# Fitting a minibinder to glutamyl-tRNA amidotransferase

A lone tyrosine is the only aromatic residue in this site on glutamyl-tRNA amidotransferase from Pseudomonadota. It sits among aliphatic side chains on the target's helices, with charged residues around the rim. Every structure and outcome here is computed, and none comes from an assay.

Target sequence: MHHQSERIELDDGAVSSIVEKLIKQRKDSISQFQTAGRDDLVAVEQAELVVLQAYLPEQLSSAEVEAAVTAAIAESGATSAKDMGKVMGLLKARLAGRADMGQVSTLIKTQLAG

Starting binder, 74 residues: SIKRFRRILNKIPSDLMRRLLRIVRDMDERGISERGIVYRVREELNDAGIGRLFSDVQIEILVLYLLRIARRNR

A model of the two together, with the target as the first chain:
């Protein structure tokens, strides 16, 4: 078979993973520049962040993420931190790249603790 | 979206894309930094007359994607 690697077939998961890595790098730079009082550099990084985010699906708002977490806890019957894994599994599939899963984890912990 | 990135990639002729992958693979094997590889890829696109079609962010995404391909088969 004549090879087809020269036409570079896209793997959607790989591209999304790359974009998320670049977004994290920009957020880390923003944090460092904010600490240094360099609002000029923060603005540059924020502009690039906006461009990168256009390559991902529309991100859910904080309110939408919180509602999804509340619904998943209710649906799964989760009552304590030991149930974290089943709630995370349900939300990972449901939110699929539209939310920061670290923030989701924090919200689950907060809602299960009370 | 992935569709936006795919449209950008379609602007690169297949022979140039092959060349870019070879360059990225070779530079990565020699330990050249990602920023150095990005710079080289921008130069190649400029030499082909299509460099202004690509933003710095788009070139960065392309390079990281080519690096993932180059490293997968190593």
């Amino acid at each position: 078979m004549h090879h087809q690697s020269e036409r570079i077939e896209l793997d959607d998961g790989a591209v999304s993973s790359i974009v998320e890595k670049l977004i994290k790098q920009r957020k880390d730079s923003i944090s460092q520049f904010q600490t240094a009082g360099r609002d000029d550099l923060v603005a540059v990084e924020q502009a690039e962040l906006v461009v990168l985010q256009a390559y991902l699906p529309e991100q859910l708002s904080s309110a939408e993420v919180e509602a999804a977490v509340t619904a998943a806890i209710a649906e799964s019957g989760a009552t304590s931190a030991k149930d974290m894994g089943k709630v995370m599994g349900l939300l990972k599939a449901r939110l699929a790249g539209r939310a920061d899963m670290g923030q989701v984890s924090t919200l689950i912990k907060t809602q299960l603790a009370g | 979206s992935i569709k936006r990135f795919r449209r950008i990639l379609n602007k690169i002729p297949s022979d140039l894309m092959r060349r870019l992958l070879r360059i990225v693979r070779d530079m990565d094997e020699r330990g050249i930094s990602e920023r150095g590889i990005v710079y080289r890829v921008r130069e190649e696109l400029n030499d082909a007359g299509i460099g202004r079609l690509f933003s710095d962010v788009q070139i960065e995404i392309l390079v990281l994607y080519l690096l993932r391909i180059a490293r997968r088969n190593r």

Each round mutates the parent sequence, meaning the best binder so far. Mutations always belong to the binder, and they carry forward only when a variant becomes the parent.

## Helix 4 and its neighbors

Round 1 combines Leu9→Phe, Leu21→Lys, Leu64→Phe and Tyr65→Lys. The leucines touch target Leu10, Ile8 and the Ile18/Leu22 pair, respectively. Tyr65 lies against target Ile8, Leu10, Ala14, Val15 and Ile18 and hydrogen-bonds to the backbone of Glu9 and Asp11. The predicted verdict is detrimental. No reliable pose emerges, possibly because two lysines now face a greasy surface.

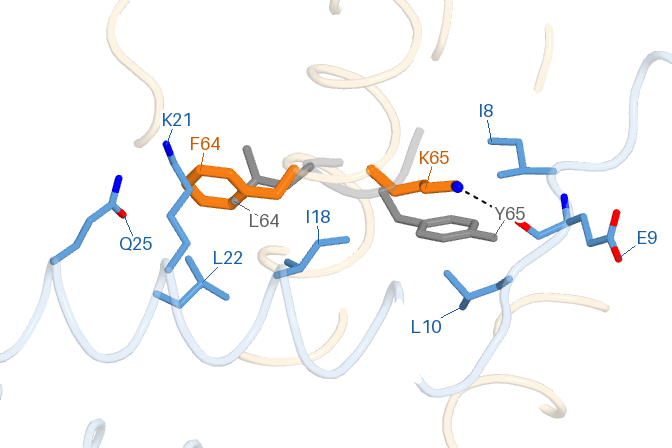
Tyr65→Lys and Leu64→Phe near target Leu10, Ile18 and Leu22, with old side chains gray, new ones orange and target residues blue. In every panel, a dashed line is a polar contact in that particular model; only those that persist from model to model count as bonds in the text.

Round 2 brings Ile8→Thr, Gln58→Asn, Glu60→Met and Ile61→Gln. Binder Ile8 has no lasting contact, Gln58 hydrogen-bonds to target Tyr55, and Glu60 touches target Leu22 and pairs with Arg26. Ile61 grazes a hydrophobic patch of target Ile18, Val19, Leu22, Leu52 and Tyr55. This variant is expected to bind far more weakly than the parent. Its placement is uncertain, but removing a salt bridge and putting an amide against that patch could both hurt.

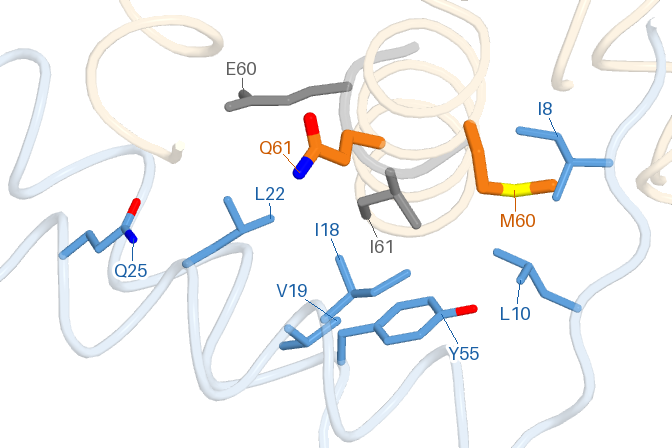
Ile61→Gln and Glu60→Met near target Ile18, Leu22 and Tyr55.

Round 3 pairs Tyr65→Arg, at the ring beside target Leu10, with Arg68→Tyr, replacing a residue that touches target Ala14 and hydrogen-bonds to Ser17. Predicted affinity decreases. Again the model cannot place the binder confidently, and a charge at position 65 is a suspect shared with round 1.

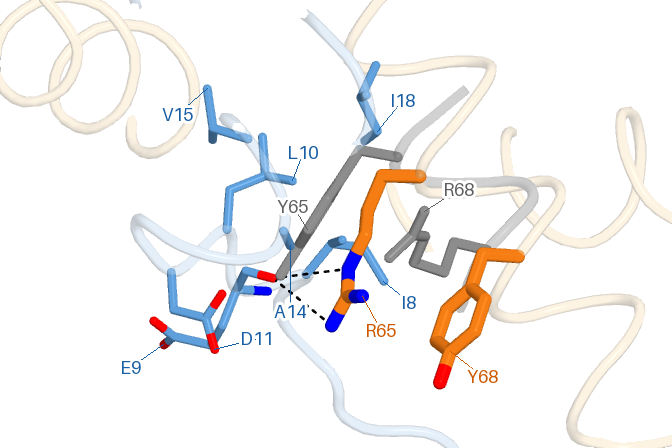
Tyr65→Arg and Arg68→Tyr near target Leu10, Asp11 and Ala14.

## The polar rim

Round 4 tests Arg4→Tyr and Glu34→Asp. Arg4 hydrogen-bonds to the backbone of target Ala54, and Glu34 forms a salt bridge with target Lys21. The computed effect is inconsequential. Tyr4 rests on target Ala54 and Tyr55, while the shorter Asp34 loses the bridge and other contacts near the binder's N-terminus lapse. Gains and losses may cancel.

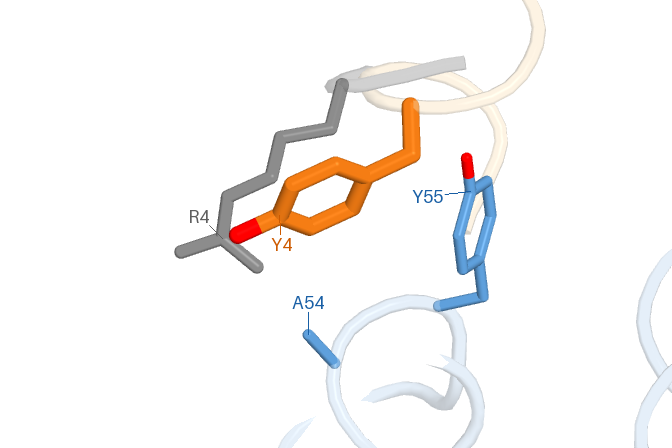
Arg4→Tyr beside target Ala54 and Tyr55.

Round 5 makes Arg18→Lys and Arg68→Leu, at residues that respectively pair with target Glu6 and contact target Ala14 and Ser17. Binding is expected to stay on par with the parent. Lys18 only brushes target His3, and Leu68 keeps just Ala14, which suggests that the lost polar bonds contribute little.

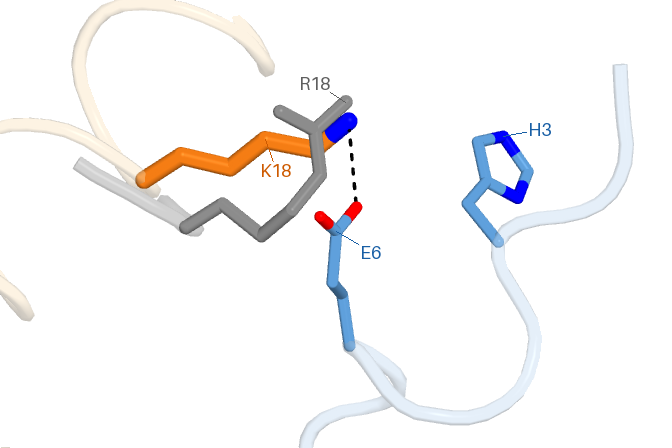
Arg18→Lys near target His3 and Glu6.

## The hydrophobic center and its borders

Round 6 joins Ile61→Leu with Arg68→Tyr. Ile61 only skims the patch around target Val19, while Arg68 reaches target Ala14 and Ser17. Predicted affinity rises sharply, and this variant becomes the parent. Leu61 packs against target Ile18, Val19, Leu22 and Tyr55, perhaps because branching farther from the backbone suits the patch. Tyr68 lies on target Ala14 and Asp11 and hydrogen-bonds to the latter. The two mutations cannot be credited separately.

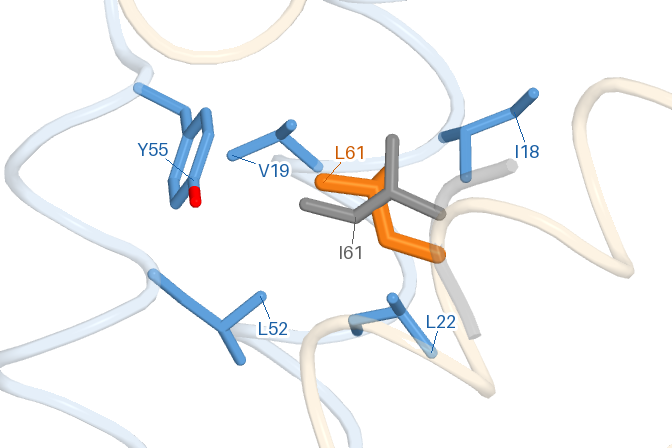
Ile61→Leu among target Ile18, Val19, Leu22, Leu52 and Tyr55.

Round 7 introduces Leu21→Asp, at a position now without steady contact, and Tyr65→Leu, at the ring bonded to the target's Glu9 and Asp11 backbone. The prediction is strongly detrimental. Leu65 still touches target Leu10 and Ile18 but loses Val15 and both hydrogen bonds, so hydrophobicity alone seems insufficient. Asp21 makes no contact, though it might disturb the binder's fold.

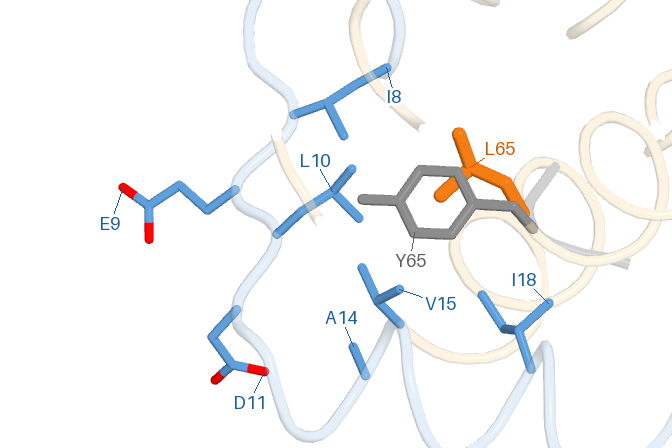
Tyr65→Leu near target Glu9, Leu10, Asp11 and Ile18.

Round 8 combines Val57→Tyr and Leu61→Val. Val57 sits against target Glu48, Val51 and Leu52, and Leu61 covers the central patch. Much weaker binding is expected. With no trustworthy pose, one can only infer that tyrosine crowds its site, valine falls short of the patch, or both.

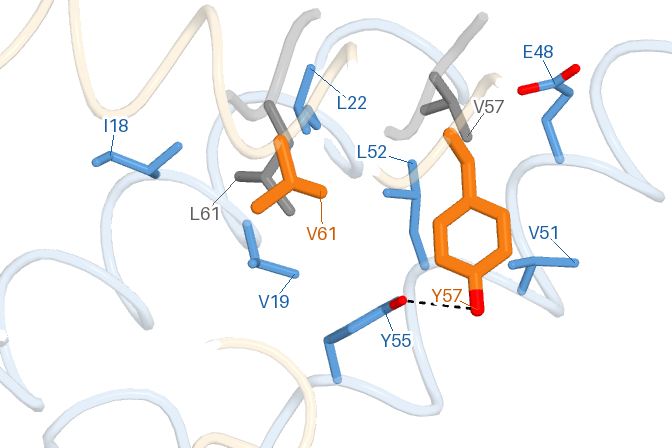
Val57→Tyr and Leu61→Val near target Ile18, Glu48 and Leu52.

## Around target Tyr55 and Glu48

Round 9 tries Arg4→Gln and Leu21→Phe. Arg4 now lies on target Ala54 and Tyr55, while Leu21 has no regular partner. Modelled affinity matches the parent's. Gln4 keeps Tyr55, Phe21 and Leu66 reach target Ile8, and Arg72 pairs with target Glu9. These peripheral additions apparently buy little.

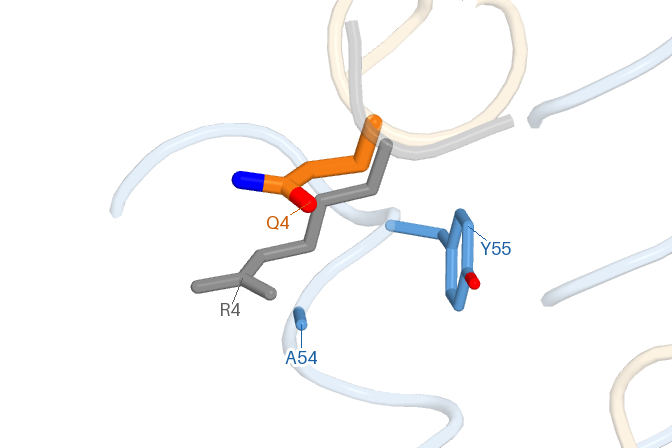
Arg4→Gln beside target Ala54 and Tyr55.

Round 10 makes Arg4→Ala and Gln58→Glu, at two residues that meet target Tyr55, by packing and by a hydrogen bond respectively. The predicted verdict is beneficial, making this the new parent. Ala4 still touches Tyr55, while Glu58 keeps the bond and adds packing on that ring and target Val51. A carboxylate may be a better partner for the tyrosine hydroxyl, although alanine's preference for helices could also help.

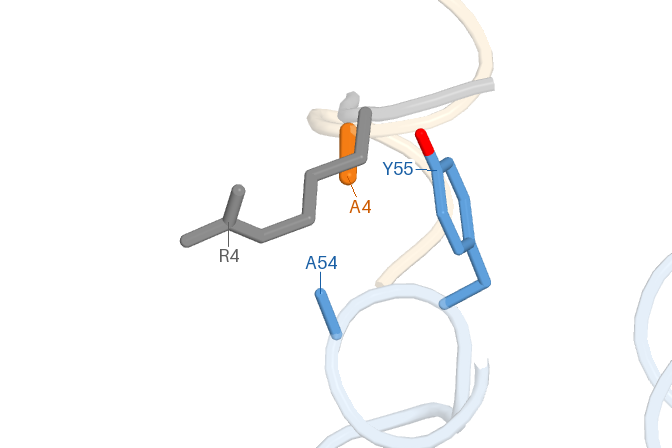
Arg4→Ala beside target Ala54 and Tyr55.

Round 11 pairs Lys3→Arg, which replaces a residue without steady contact, with Val57→Ser, beside target Glu48, Val51 and Leu52. The variant should bind about as well as the parent, by prediction. Arg3 finds no partner. Ser57 hydrogen-bonds to target Arg26 and Glu48, and binder Ser55 also bonds to Glu48. Lost packing and the approach of binder Asp56 to that like-charged glutamate may offset these gains.

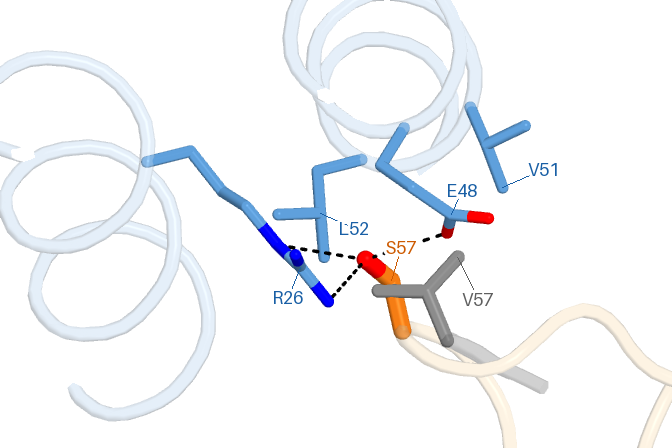
Val57→Ser among target Arg26, Glu48, Val51 and Leu52.

## Along helix 4 and the loop before it

Round 12 combines Val57→Ile, Leu61→Phe, Leu66→Tyr and Tyr68→Met. The original residues respectively touch the target's Glu48 region, cover its central patch, graze its Ile8 and bond to its Asp11. Predicted affinity falls steeply. Ile57 keeps the same partners, Phe61 trades target Tyr55 for Val15, Tyr66 makes no steady contact, and Met68 loses Asp11. Binder Phe5 also leaves target Val15 and Tyr55, so the added bulk may unseat helix 1.

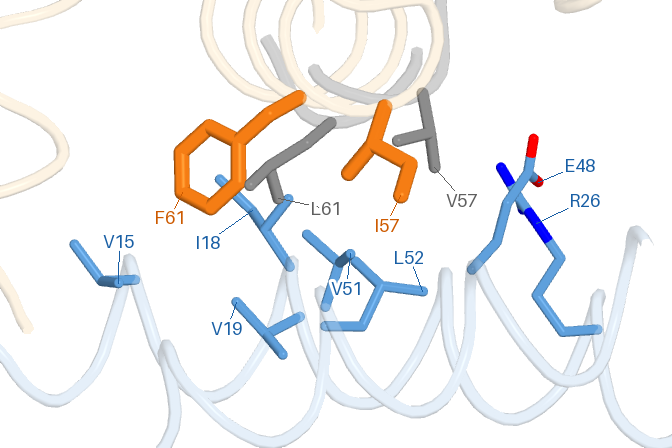
Leu61→Phe and Val57→Ile near target Val15, Ile18, Glu48 and Leu52.

Round 13 tests Arg18→Lys and Ser55→Asn, whose original side chains just brush target Glu6 and Val51, respectively. The computed result is detrimental. Lys18 packs against Glu6, Asn55 still only grazes Val51, and binder Glu58 loses its contact with Val51. These small shifts do not clearly explain the decline.

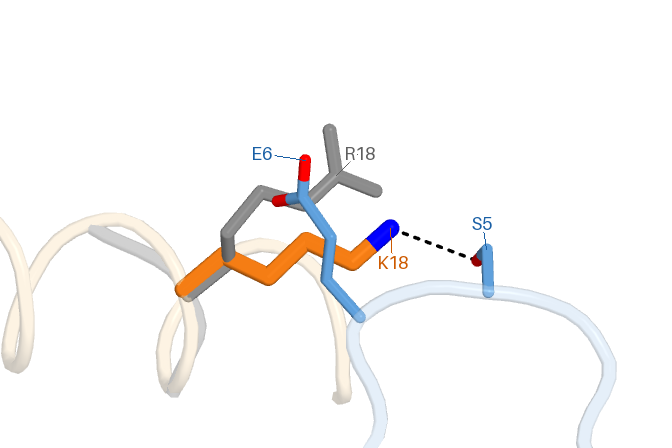
Arg18→Lys near target Ser5 and Glu6.

Round 14 makes Ser55→Ala, at that light contact with target Val51, and Leu64→Phe, over target Ile18 and Leu22. Binding is expected to remain level with the parent's. Both replacements keep the same partners, suggesting that position 64 has room for a ring but gains little from it.

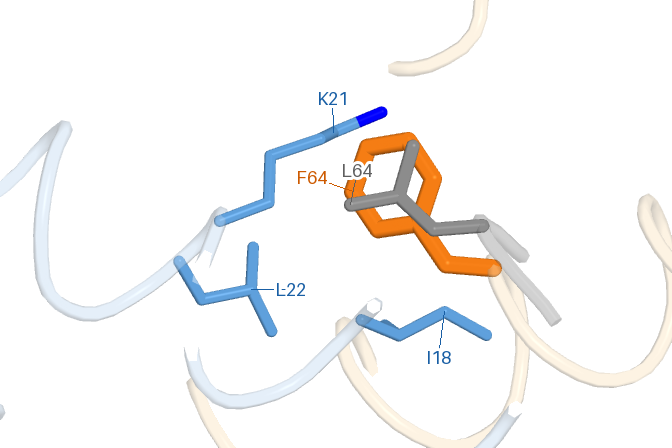
Leu64→Phe beside target Ile18, Lys21 and Leu22.

Round 15 brings Ser14→Glu, Leu61→Ile, Tyr65→Phe and Tyr68→Arg. Ser14 has no steady partner, Leu61 covers the central patch, and the tyrosines bond to the target around Glu9 and Asp11. Modelled affinity drops far below the parent's. Glu14 makes no contact, Ile61 keeps only target Leu52 and Tyr55, and Arg68 returns to target Ser17. Phe65 still packs but lacks the hydroxyl for the backbone bonds. Undoing round 6 and losing those bonds probably outweigh new salt bridges to target Glu6 and Lys21.

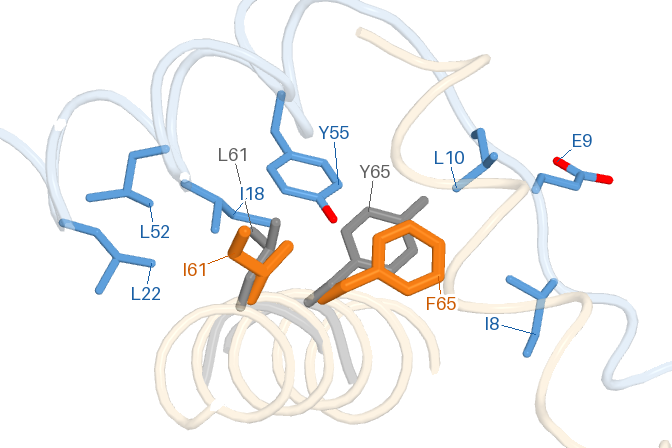
Tyr65→Phe and Leu61→Ile near target Glu9, Leu10, Ile18 and Tyr55.

## Helix 1 and the start of helix 4

Round 16 combines Ile2→Leu, Asn10→Gln, Val57→Leu and Ile69→Leu. Ile2 touches target Leu10, Asp12 and Val15, and Asn10 has no partner. Val57 meets target Glu48, Val51 and Leu52, while Ile69 skims target Ile8 and Glu9. The predicted verdict is detrimental. Leu69 settles on Ile8 and Gln10 stays free, but Leu2 loses Leu10 and Leu57 loses Glu48. Binder Glu58 also lets go of target Val51 and Tyr55, perhaps displaced by its larger neighbor.

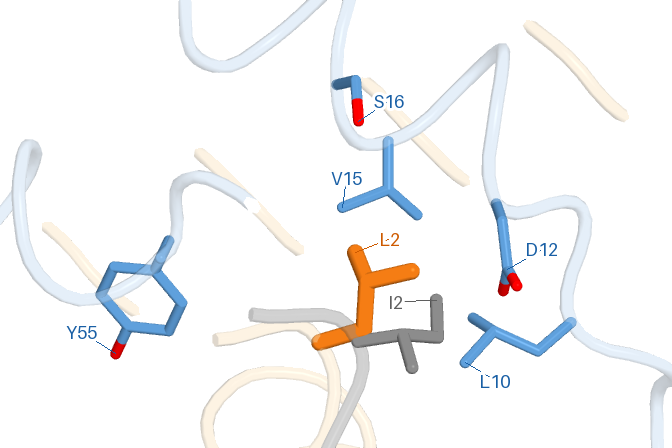
Ile2→Leu near target Leu10, Asp12 and Val15.

Round 17 introduces Ile8→Leu, Asn10→Asp, Ser14→Pro and Val57→Ala. Binder Ile8 now touches target Tyr55, Asn10 and Ser14 lack steady contacts, and Val57 sits by target Glu48, Val51 and Leu52. Stronger binding is expected, and the variant becomes the parent. Leu8 keeps Tyr55, while Asp10 and Pro14 stay off the target. Ala57 packs on Glu48 and Leu52, and both its backbone and binder Ser55 hydrogen-bond to Glu48. A closer approach may help, but serine gave similar bonds without a net gain, so the other mutations may matter too.

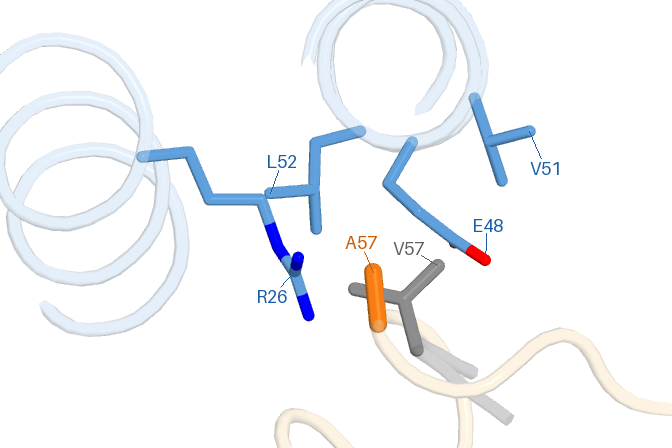
Val57→Ala among target Arg26, Glu48, Val51 and Leu52.

Round 18 pairs Ala57→Tyr, at the contact with target Glu48 and Leu52, with Leu61→Met, over target Ile18, Val19 and Tyr55. Predicted affinity decreases greatly, so the parent stands. Tyr57 only packs against Glu48, and the hydrogen bonds from positions 55 and 57 disappear. Met61 touches target Leu22 and Tyr55 but loses Ile18 and Val19. The ring may be propping the surfaces apart.

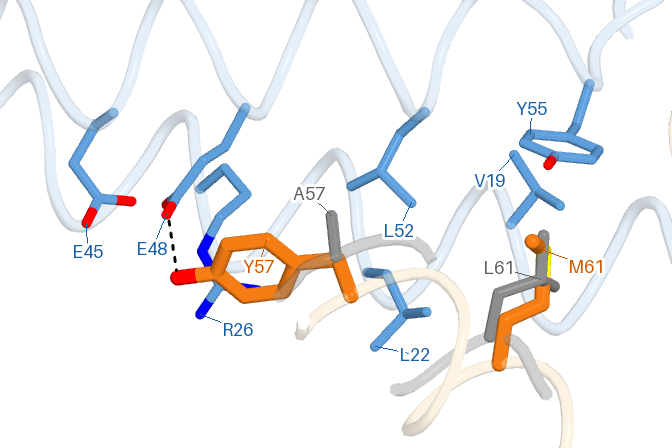
Ala57→Tyr and Leu61→Met near target Leu22, Glu48 and Tyr55.

## The whole interface

The best design comes from round 17, with a confidently modelled interface and far stronger predicted binding than the starting binder. It carries Arg4→Ala, Ile8→Leu, Asn10→Asp, Ser14→Pro, Val57→Ala, Gln58→Glu, Ile61→Leu and Arg68→Tyr.

Final sequence: SIKAFRRLLDKIPPDLMRRLLRIVRDMDERGISERGIVYRVREELNDAGIGRLFSDAEIELLVLYLLYIARRNR

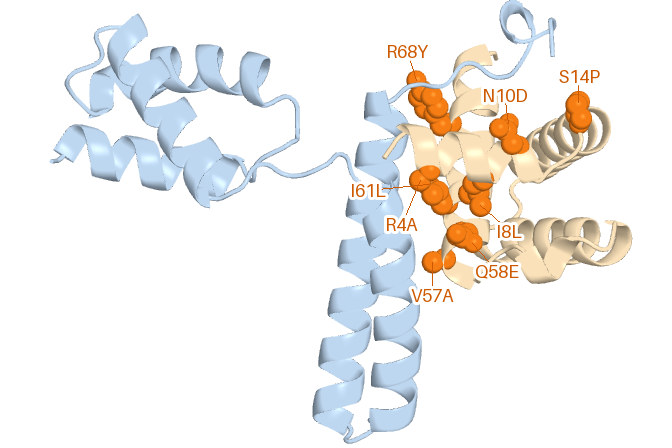
The final complex, with the target pale blue, the binder pale orange and side chains that differ from the start as orange spheres.

The predictions favor an interface carried by helix 4, although every round mixes mutations and so individual preferences remain inferences. Position 61 suits leucine against target Ile18, Val19 and Tyr55. Position 65 suits tyrosine, whose ring covers target Leu10, Val15 and Ile18 while its hydroxyl reaches the backbone of Glu9 and Asp11. Tyr68 adds a bond to target Asp11, and position 64 accepts leucine or phenylalanine.

Nearby, the models favor a small residue at 57 beside target Glu48, glutamate at 58 for target Tyr55, and Glu60 paired with target Arg26. On helix 1, Ile2, Phe5 and Leu8 supply hydrophobic packing, Ser1 makes backbone bonds, and position 4 tolerates variety. They disfavor variants that add bulk at 57, replace Leu61, or give up either the ring or the hydroxyl at 65, and extra salt bridges at the rim do not appear to repay losses at the center.